# Antibody design against a Roseovarius DUF1330 domain-containing protein

Target: MGARAPHTASQPHQRLKKEVSMSTVMLSQITVKDPEKFQDYLGKSKSVAGRYGAELLYAGQVQDVLHGTPVAHRMIVMVRFPDRAALRGWFDDPEYKAIVPLREAASDQVLVAYSDAS

Starting antibody, with each chain numbered sequentially: VH: EVQLVESGGGLVKPGGSLRLSCAASGFDFDKYAMSWVRQTPEKRLEWVATIRSSGKNKYFPDSVQGRFTISRDNAKNSLYLQMNSLRAEDTAVYYCARANNYYGRPETPSWGQGTTVTVSS VL: DIVMTQTPLSLSVTPGQPASISCKSSQSVKNFLIFDVLNWYLQKPGQSPQLLIYLASNRASGVPDRFSGSGSGTDFTLKISRVEAEDVGVYYCLQELSYPLTFGGGTKVEIK

This is the structural model for those sequences.
Amino acid sequence: MGARAPHTASQPHQRLKKEVSMSTVMLSQITVKDPEKFQDYLGKSKSVAGRYGAELLYAGQVQDVLHGTPVAHRMIVMVRFPDRAALRGWFDDPEYKAIVPLREAASDQVLVAYSDAS
Amino acid sequence: EVQLVESGGGLVKPGGSLRLSCAASGFDFDKYAMSWVRQTPEKRLEWVATIRSSGKNKYFPDSVQGRFTISRDNAKNSLYLQMNSLRAEDTAVYYCARANNYYGRPETPSWGQGTTVTVSS
Amino acid sequence: DIVMTQTPLSLSVTPGQPASISCKSSQSVKNFLIFDVLNWYLQKPGQSPQLLIYLASNRASGVPDRFSGSGSGTDFTLKISRVEAEDVGVYYCLQELSYPLTFGGGTKVEIK
């Protein structure tokens, strides 16, 4: 195992949207309480987040539990920001703050920021 | 248990009017968009109207726009469809439908049993 | 308008054998969260339509695991791994991405 080329398949495939090593990912874990308000929240939140370079990476719902005790929230949304400052700028934006009451009426969420290991 | 019970169907002549009602129970009616969907004698399903939970936003296909009106009374858990200038092609079974929660798991049937509208001379 | 095309129009299946139904949309049905807003309904004889599959691949509550949905964007498939007598009826796909909401033409499933 130790004599192989790097375990990461480092390829020089230089596409603009493939450089994620210095980015920040936000994971939202969500229980939706009011689906109609939640759709409204998503639209408004996306508009603000777009000004900070946000890119949706994934959204999904729990289908199966493969191991362990499932978390309370059954939906996840993963968003990439260019860096931590962009994510913080979005989260603290007065326009986003103005839609927080809608977020709380529509859902229960845990929002956590992650940085890549590099 | 979610229940949706349609009423008000019947036989009407072309150009006539009819008002359908849907009584809802077993869920928080005022938190859901509601729709009417019709099934033609040929068994095609056609969406007819949607109204958002507050009653302010309403949507219709071109085939009924200007002839049909949708409304709701959240205090009475009731949905309505006013159908004017009826045509033979409006003949169908009309179903009341609750919007599905796509962000959670739908747990109950979201359509009623239907009420029949026949437009014939 | 998004046109939904179902094939086949009818399907006659020996009990216990698999069945497969196709639904194709004229445009993508993905929303901005990349969910495919494509549902499958079954209308059993004498009943109103009932939800089987939502967002392309999720079974509604109480739906047996012999039903599965797959596909993305414009091409969707409903599979029944082993058809049972209670599965007889007409299957419809529905897109709810954009107004007007549109159904496929239906696929009648019978036991032969």
């Amino acid at each position: 195992m130790g004599a192989r080329a790097p375990h990461t398949a480092s390829q020089p495939h230089q596409r603009l949207k493939k450089e994620v090593s210095m980015s920040t990912v936000m994971l939202s874990q969500i229980t939706v309480k009011d689906p109609e308000k939640f759709q409204d929240y998503l639209g408004k939140s996306k508009s603000v987040a777009g000004r900070y370079g946000a890119e949706l990476l994934y959204a999904g719902q729990v289908q199966d539990v493969l191991h362990g005790t499932p978390v309370a929230h059954r939906m996840i949304v993963m968003v990439r920001f260019p860096d931590r400052a962009a994510l913080r700028g979005w989260f603290d934006d007065p326009e986003y703050k103005a839609i927080v009451p809608l977020r709380e009426a529509a859902s229960d969420q845990v929002l956590v920021a992650y940085s890549d290991a590099s | 248990e979610v229940q949706l019970v349609e009423s008000g169907g019947g036989l009407v002549k072309p150009g006539g009017s009819l008002r359908l009602s849907c009584a809802a129970s077993g869920f928080d009616f005022d938190k859901y968009a509601m729709s009417w969907v019709r099934q033609t004698p040929e068994k095609r399903l056609e969406w007819v109207a949607t109204i958002r939970s507050s009653g302010k936003n309403k949507y219709f296909p071109d085939s009924v726009q200007g002839r049909f009106t949708i409304s709701r009374d959240n205090a009475k858990n009731s949905l309505y469809l006013q159908m004017n200038s009826l045509r033979a092609e409006d003949t169908a079974v009309y179903y009341c439908a609750r919007a599905n929660n796509y962000y959670g798991r739908p747990e109950t049937p979201s359509w009623g049993q239907g009420t029949t509208v026949t437009v014939s001379s | 308008d998004i046109v939904m095309t179902q094939t086949p129009l009818s399907l006659s299946v020996t009990p216990g054998q698999p069945a497969s139904i196709s639904c194709k949309s004229s445009q993508s049905v993905k929303n901005f969260l990349i969910f495919d807003v494509l549902n499958w309904y079954l209308q059993k004889p004498g009943q109103s339509p009932q939800l089987l599959i939502y967002l392309a691949s999720n079974r509604a509550s109480g739906v047996p695991d012999r039903f599965s949905g797959s596909g993305s964007g414009t091409d969707f498939t409903l599979k029944i791994s082993r058809v049972e007598a209670e599965d007889v009826g007409v299957y419809y796909c529905l897109q709810e991405l954009s107004y007007p909401l549109t159904f496929g033409g239906g696929t009648k499933v019978e036991i032969k």

All structures and effects described here come from computation and have not been tested in the lab.

## The heavy-chain loops

The first candidate changed heavy tyrosine 103 to aspartate, heavy glycine 104 to phenylalanine and light phenylalanine 35 to tyrosine. Tyr103 had rested against target Val32, Phe38, Leu42 and Met75, Gly104 grazed target Gln61, and Phe35 covered target Ala59, Gly60 and Met75. Predicted affinity fell, and the starting design remained the current lead. No reliable pose emerged, perhaps because aspartate brought charge into a hydrophobic patch.

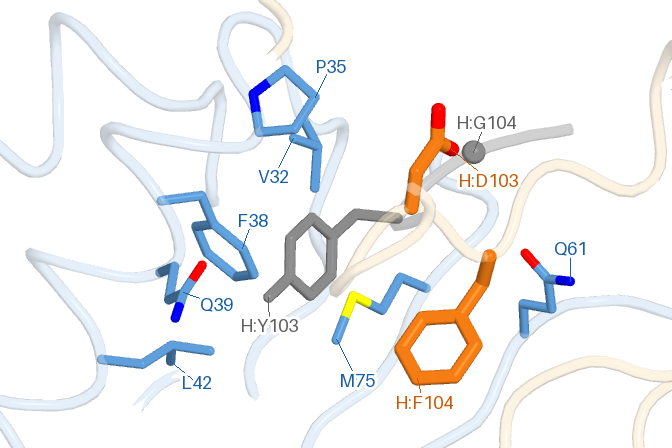
Heavy Tyr103 to aspartate and Gly104 to phenylalanine (old side chains gray, new orange), near target Phe38, Gln61 and Met75 (blue). The close-ups each come from a single predicted structure, whose polar contacts are dashed; the text goes by what most predictions agree on, which may be fewer bonds.

Next came heavy alanine 33 to tyrosine, asparagine 57 to lysine and glycine 104 to glutamate. Ala33 had brushed target Glu36 and Gly104 target Gln61, while Asn57 had no stable contact. Predicted affinity rose, making this the current lead. In a shifted pose, Tyr33 hydrogen-bonded to target Asp34, and Glu104 leaned on target Thr31 and bonded to the Val32 backbone. Lys57 stayed unengaged. The longer side chains at 33 and 104 probably reached partners that small ones could not.

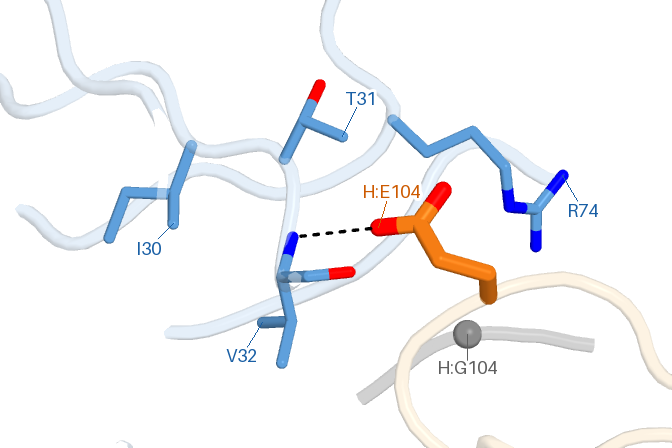
Heavy Gly104 to glutamate, beside target Thr31 and Val32.

## Light-chain loop CDR-L1

Light asparagine 31 to histidine was combined with light leucine 33 and phenylalanine 35 to tryptophan. Asn31 had skimmed target Gln39 and Leu42, Leu33 skimmed target Lys46 and Leu56, and Phe35 lay on target Ala59 and Met75. Predicted affinity fell sharply, and the candidate was dropped. Its placement was uncertain; two bulky rings may have overcrowded the loop.

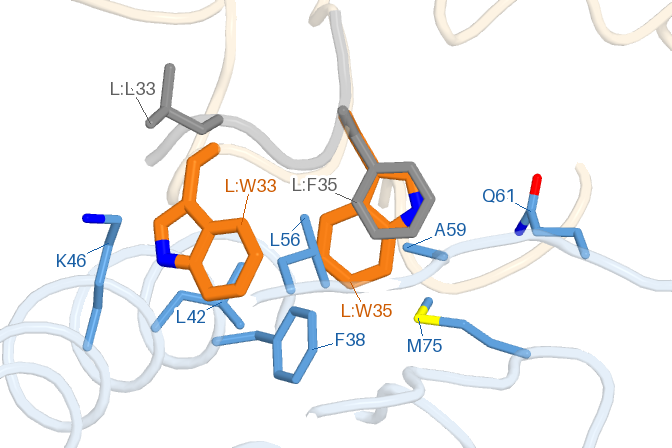
Light Leu33 and Phe35 to tryptophan, overlaid on the earlier pose near target Leu42, Ala59 and Met75.

Another candidate took light asparagine 31 to threonine and valine 37 to leucine. Both original residues lightly touched target Gln39, and Asn31 also grazed target Leu42. A large fall in predicted affinity left the lead unchanged. There was no dependable pose, and such faint contacts did not explain the loss.

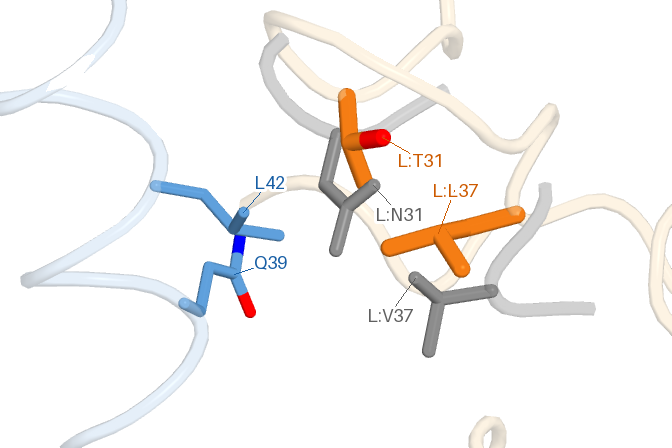
Light Asn31 to threonine and Val37 to leucine, near target Gln39 and Leu42.

Heavy tyrosine 33 to alanine was then paired with light phenylalanine 32 to aspartate. Tyr33 had engaged target Asp34 and Glu36, and Phe32 sat against target Leu42 and Gly43. Predicted affinity held about level, so the lead stayed. Asp32 formed a salt bridge with target Lys46, while Ala33 contacted Glu36 but lost Asp34. Gain and loss may have cancelled.

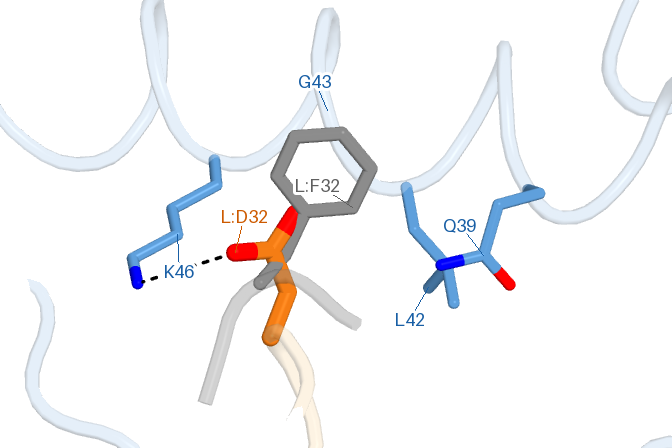
Light Phe32 to aspartate, near target Leu42, Gly43 and Lys46.

## Around target Glu36 and Gln61

The next replacements were heavy tyrosine 33 to tryptophan, heavy arginine 52 to asparagine and light asparagine 58 to alanine. The old residues had bonded to target Asp34, Glu36 and Gln63, respectively, Arg52 through a salt bridge. Predicted affinity fell steeply, and none was kept. No convincing pose was found, plausibly because several polar anchors were disturbed together.

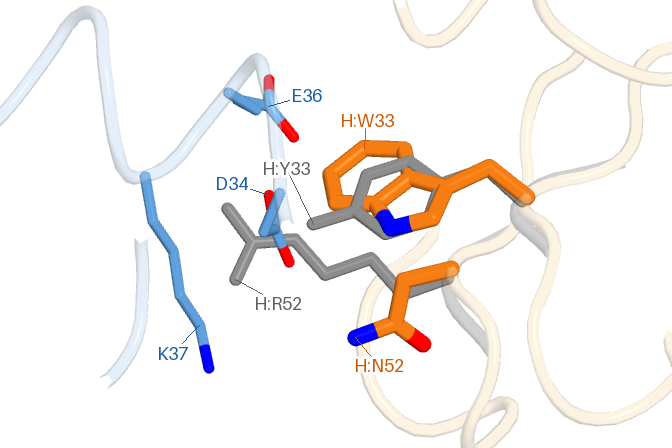
Heavy Tyr33 to tryptophan and Arg52 to asparagine, overlaid on the earlier pose near target Asp34 and Glu36.

Heavy tyrosine 59 to glutamine and tyrosine 102 to leucine were tried with light isoleucine 34 to valine. Tyr59 had grazed target Glu36, Tyr102 grazed target Pro35 and Gln61, and Ile34 rested on target Leu42. The candidate was discarded after a large fall in predicted affinity. Its pose was unreliable, and those modest contacts offered no clear cause.

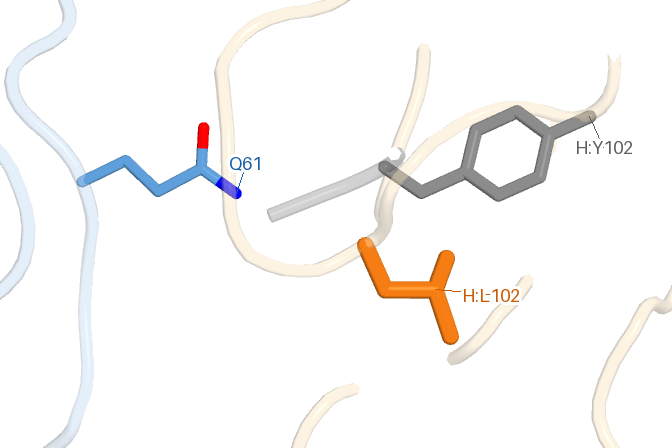
Heavy Tyr102 to leucine, near target Gln61.

Heavy glutamate 104 to phenylalanine came with light asparagine 58 to threonine. Glu104 had hydrogen-bonded to the target's Val32 backbone, and Asn58 to target Gln63. Predicted affinity fell far below that of the lead, which stood. The complex could not be placed confidently. Phenylalanine's ring cannot replace glutamate's hydrogen bond, though Thr58 may have shared the blame.

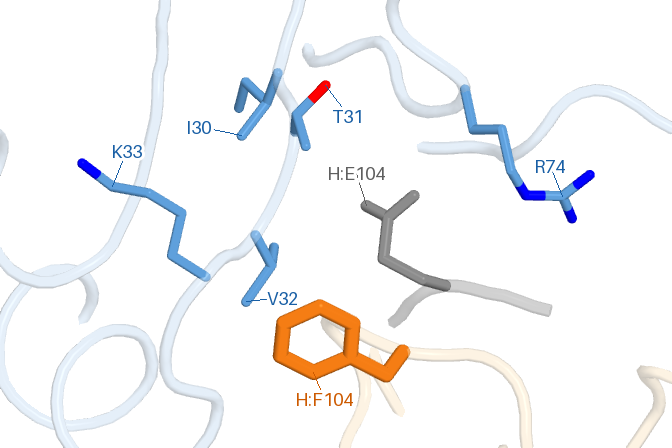
Heavy Glu104 to phenylalanine, overlaid on the earlier pose near target Thr31 and Val32.

## Where CDR-L1 and CDR-H3 meet the target

Light phenylalanine 32 to aspartate returned, now with light isoleucine 34 to arginine. Both old residues had leaned on target Leu42, and Phe32 also on target Gly43. Predicted affinity rose, and this became the current lead. Asp32 paired with target Lys46 and bonded to the Gly43 backbone, while Arg34 lay against target Leu56 and bonded to its backbone. This edge apparently suited polar side chains with specific partners.

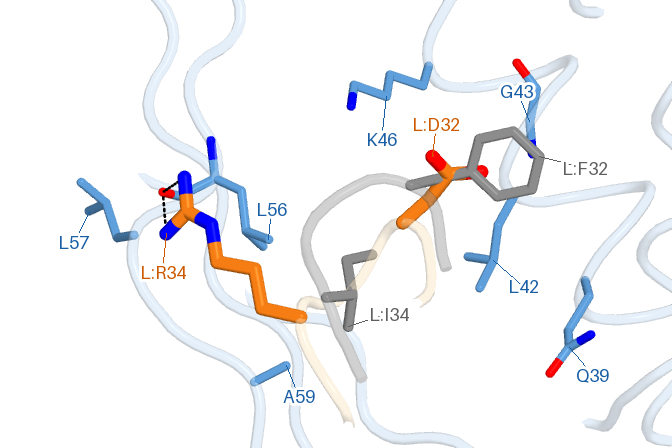
Light Phe32 to aspartate and Ile34 to arginine, near target Gly43, Lys46 and Leu56.

The following candidate changed heavy tyrosine 103 to tryptophan and light leucine 97 to methionine. Tyr103 had nestled among target Val32, Pro35, Phe38 and Met75, and both it and the Leu97 backbone hydrogen-bonded to target Gln39. Predicted affinity fell heavily, so the lead was retained. Trp103 still occupied the hydrophobic patch, but both Gln39 bonds vanished and heavy Tyr33 lost target Asp34. The larger ring may have disturbed the fit.

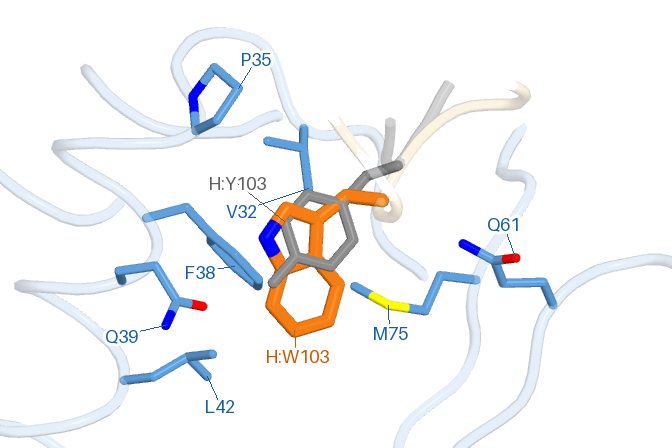
Heavy Tyr103 to tryptophan, among target Val32, Phe38, Gln39 and Met75.

Light arginine 34 to isoleucine was tested with light asparagine 58 to threonine. Arg34 had held target Leu56, while Asn58 now only skimmed target Gln61 and Gln63. A steep fall in predicted affinity ruled the pair out. Ile34 found no lasting partner, and heavy Glu104 lost target Thr31 and Val32. Arginine's reach probably mattered, but Thr58 had now featured in two large losses.

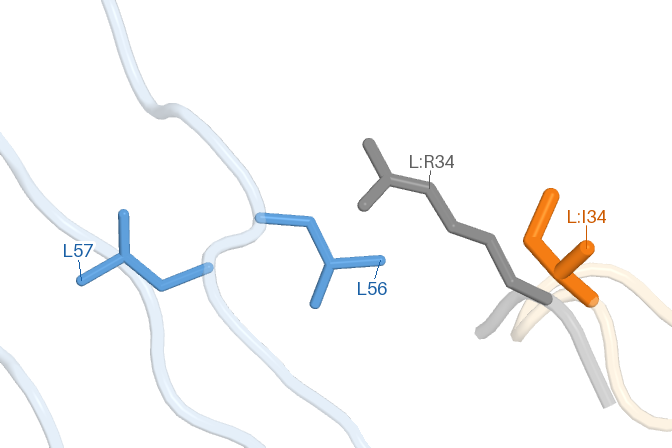
Light Arg34 to isoleucine, near target Leu56 and Leu57.

Then heavy tyrosine 103 and light leucine 97, both hydrogen-bonded to target Gln39, were each changed to phenylalanine. Predicted affinity fell, leaving the lead in place. Phe103 preserved tyrosine's hydrophobic contacts, but neither position kept its Gln39 bond. That suggested a role for the tyrosine hydroxyl, although the replacement at 97 could also have contributed.

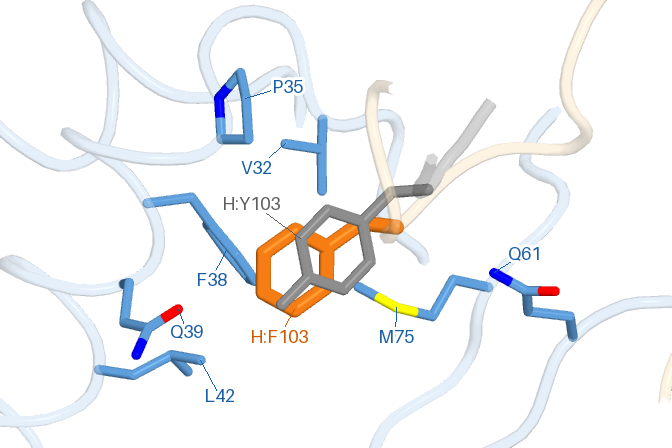
Heavy Tyr103 to phenylalanine, near target Pro35, Phe38 and Gln39.

Heavy glutamate 104 and light arginine 34 were both changed to glycine. They had bonded to the target backbone at Val32 and Leu56, respectively. Predicted affinity fell, and neither replacement was adopted. Gly104 merely brushed target Gln61 and Gly34 made no stable contact, so the missing side-chain anchors were the likely cause.

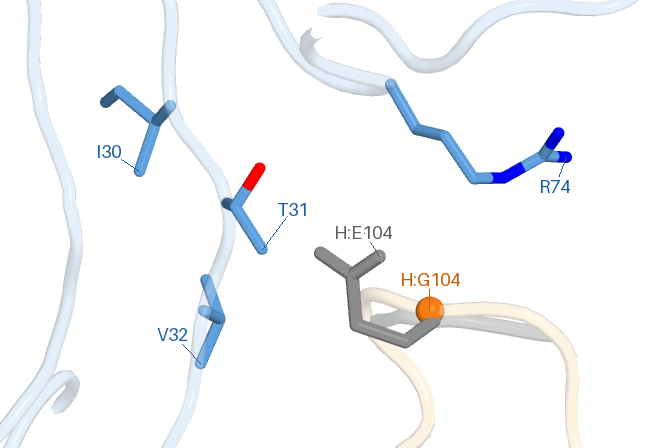
Heavy Glu104 to glycine, beside target Thr31 and Val32.

## Along the target helix from Pro35 to Gln39

Heavy tyrosine 59 to leucine was joined by light valine 37 to leucine. Tyr59 had come to hydrogen-bond with target Glu36, while Val37 grazed target Gln39. Predicted affinity rose, giving a new current lead. Both leucines made only faint contact, but light Asn31 gained a hydrogen bond to Gln39 as heavy Tyr102 lost one. The benefit may have been indirect. Leu37's presence here also cast suspicion on light Thr31 in their earlier pairing.

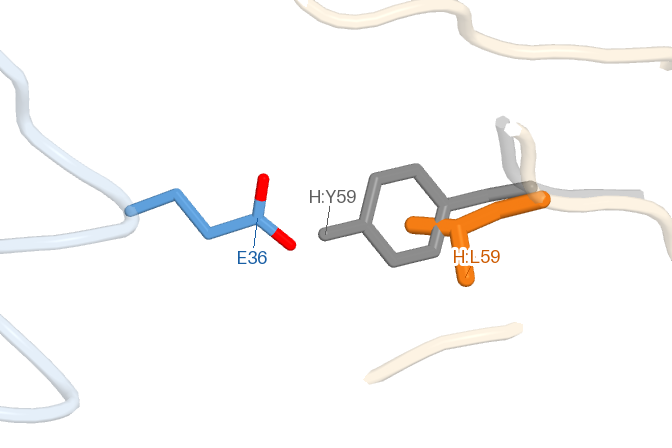
Heavy Tyr59 to leucine, near target Glu36.

Another candidate combined heavy threonine 108 to asparagine with light tyrosine 99 to tryptophan. Thr108 had no regular target contact, and Tyr99 hydrogen-bonded to target Glu36. Predicted affinity was essentially unchanged, as was the lead. Trp99 only brushed Glu36, but heavy Tyr33 and Lys57 formed new bonds to it, perhaps compensating.

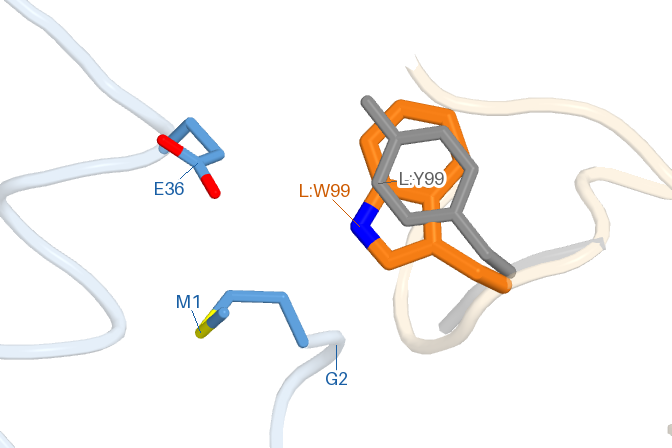
Light Tyr99 to tryptophan, with target Met1, Gly2 and Glu36.

Heavy asparagine 101 to methionine and tyrosine 103 to leucine were tried with light arginine 34 to alanine. Asn101 had bonded to the target's Val32 backbone, Tyr103 filled the hydrophobic patch, and Arg34 rested on target Leu56. Predicted affinity fell sharply, and the lead stood. Met101 kept contact with target Pro35 but lost the backbone bond, Leu103 only skimmed the surface, and Ala34 had no steady partner. These losses probably compounded.

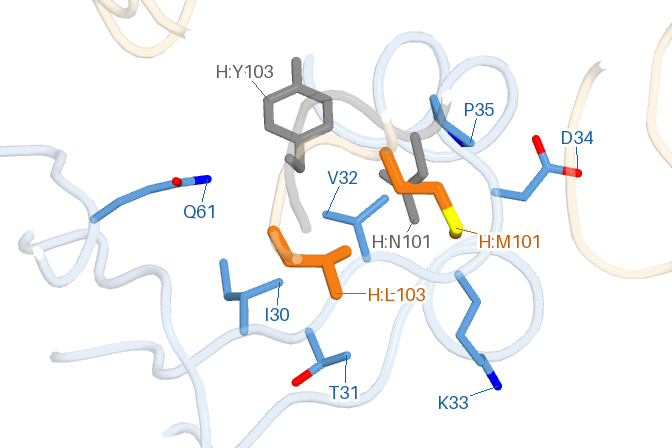
Heavy Tyr103 to leucine and Asn101 to methionine, near target Val32, Pro35 and Gln61.

## What this target wants

The best design carried heavy Tyr33, Lys57, Leu59 and Glu104 with light Asp32, Arg34 and Leu37. Its modelled interface was confident, and its predicted affinity far exceeded that of the start.

Final sequence: VH: EVQLVESGGGLVKPGGSLRLSCAASGFDFDKYYMSWVRQTPEKRLEWVATIRSSGKKKLFPDSVQGRFTISRDNAKNSLYLQMNSLRAEDTAVYYCARANNYYERPETPSWGQGTTVTVSS VL: DIVMTQTPLSLSVTPGQPASISCKSSQSVKNDLRFDLLNWYLQKPGQSPQLLIYLASNRASGVPDRFSGSGSGTDFTLKISRVEAEDVGVYYCLQELSYPLTFGGGTKVEIK

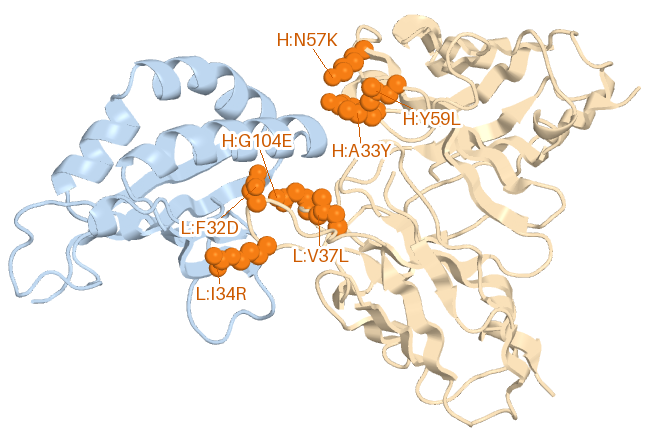
The final complex, with the target pale blue, the antibody pale orange and changed side chains as orange spheres.

The predictions favored a hydrophobic core ringed by polar anchors. Heavy 103 suited tyrosine, with its ring against target Val32, Pro35, Phe38 and Met75 and a hydrogen bond to Gln39. Light Leu33 and Phe35 extended that core toward target Ala59.

Around it, the models preferred hydrogen-bonding side chains at heavy 101 and 104 for the target's Val32 backbone, heavy Tyr33 for target Asp34, heavy Arg52 for target Glu36 and light Asn31 for target Gln39. Light 32 suited an acid facing target Lys46, and light 34 a long arginine reaching target Leu56.

They argued against replacing heavy Tyr103, crowding CDR-L1 with tryptophans or stripping away the polar anchors. Because every candidate combined replacements, each single-position preference remained an inference.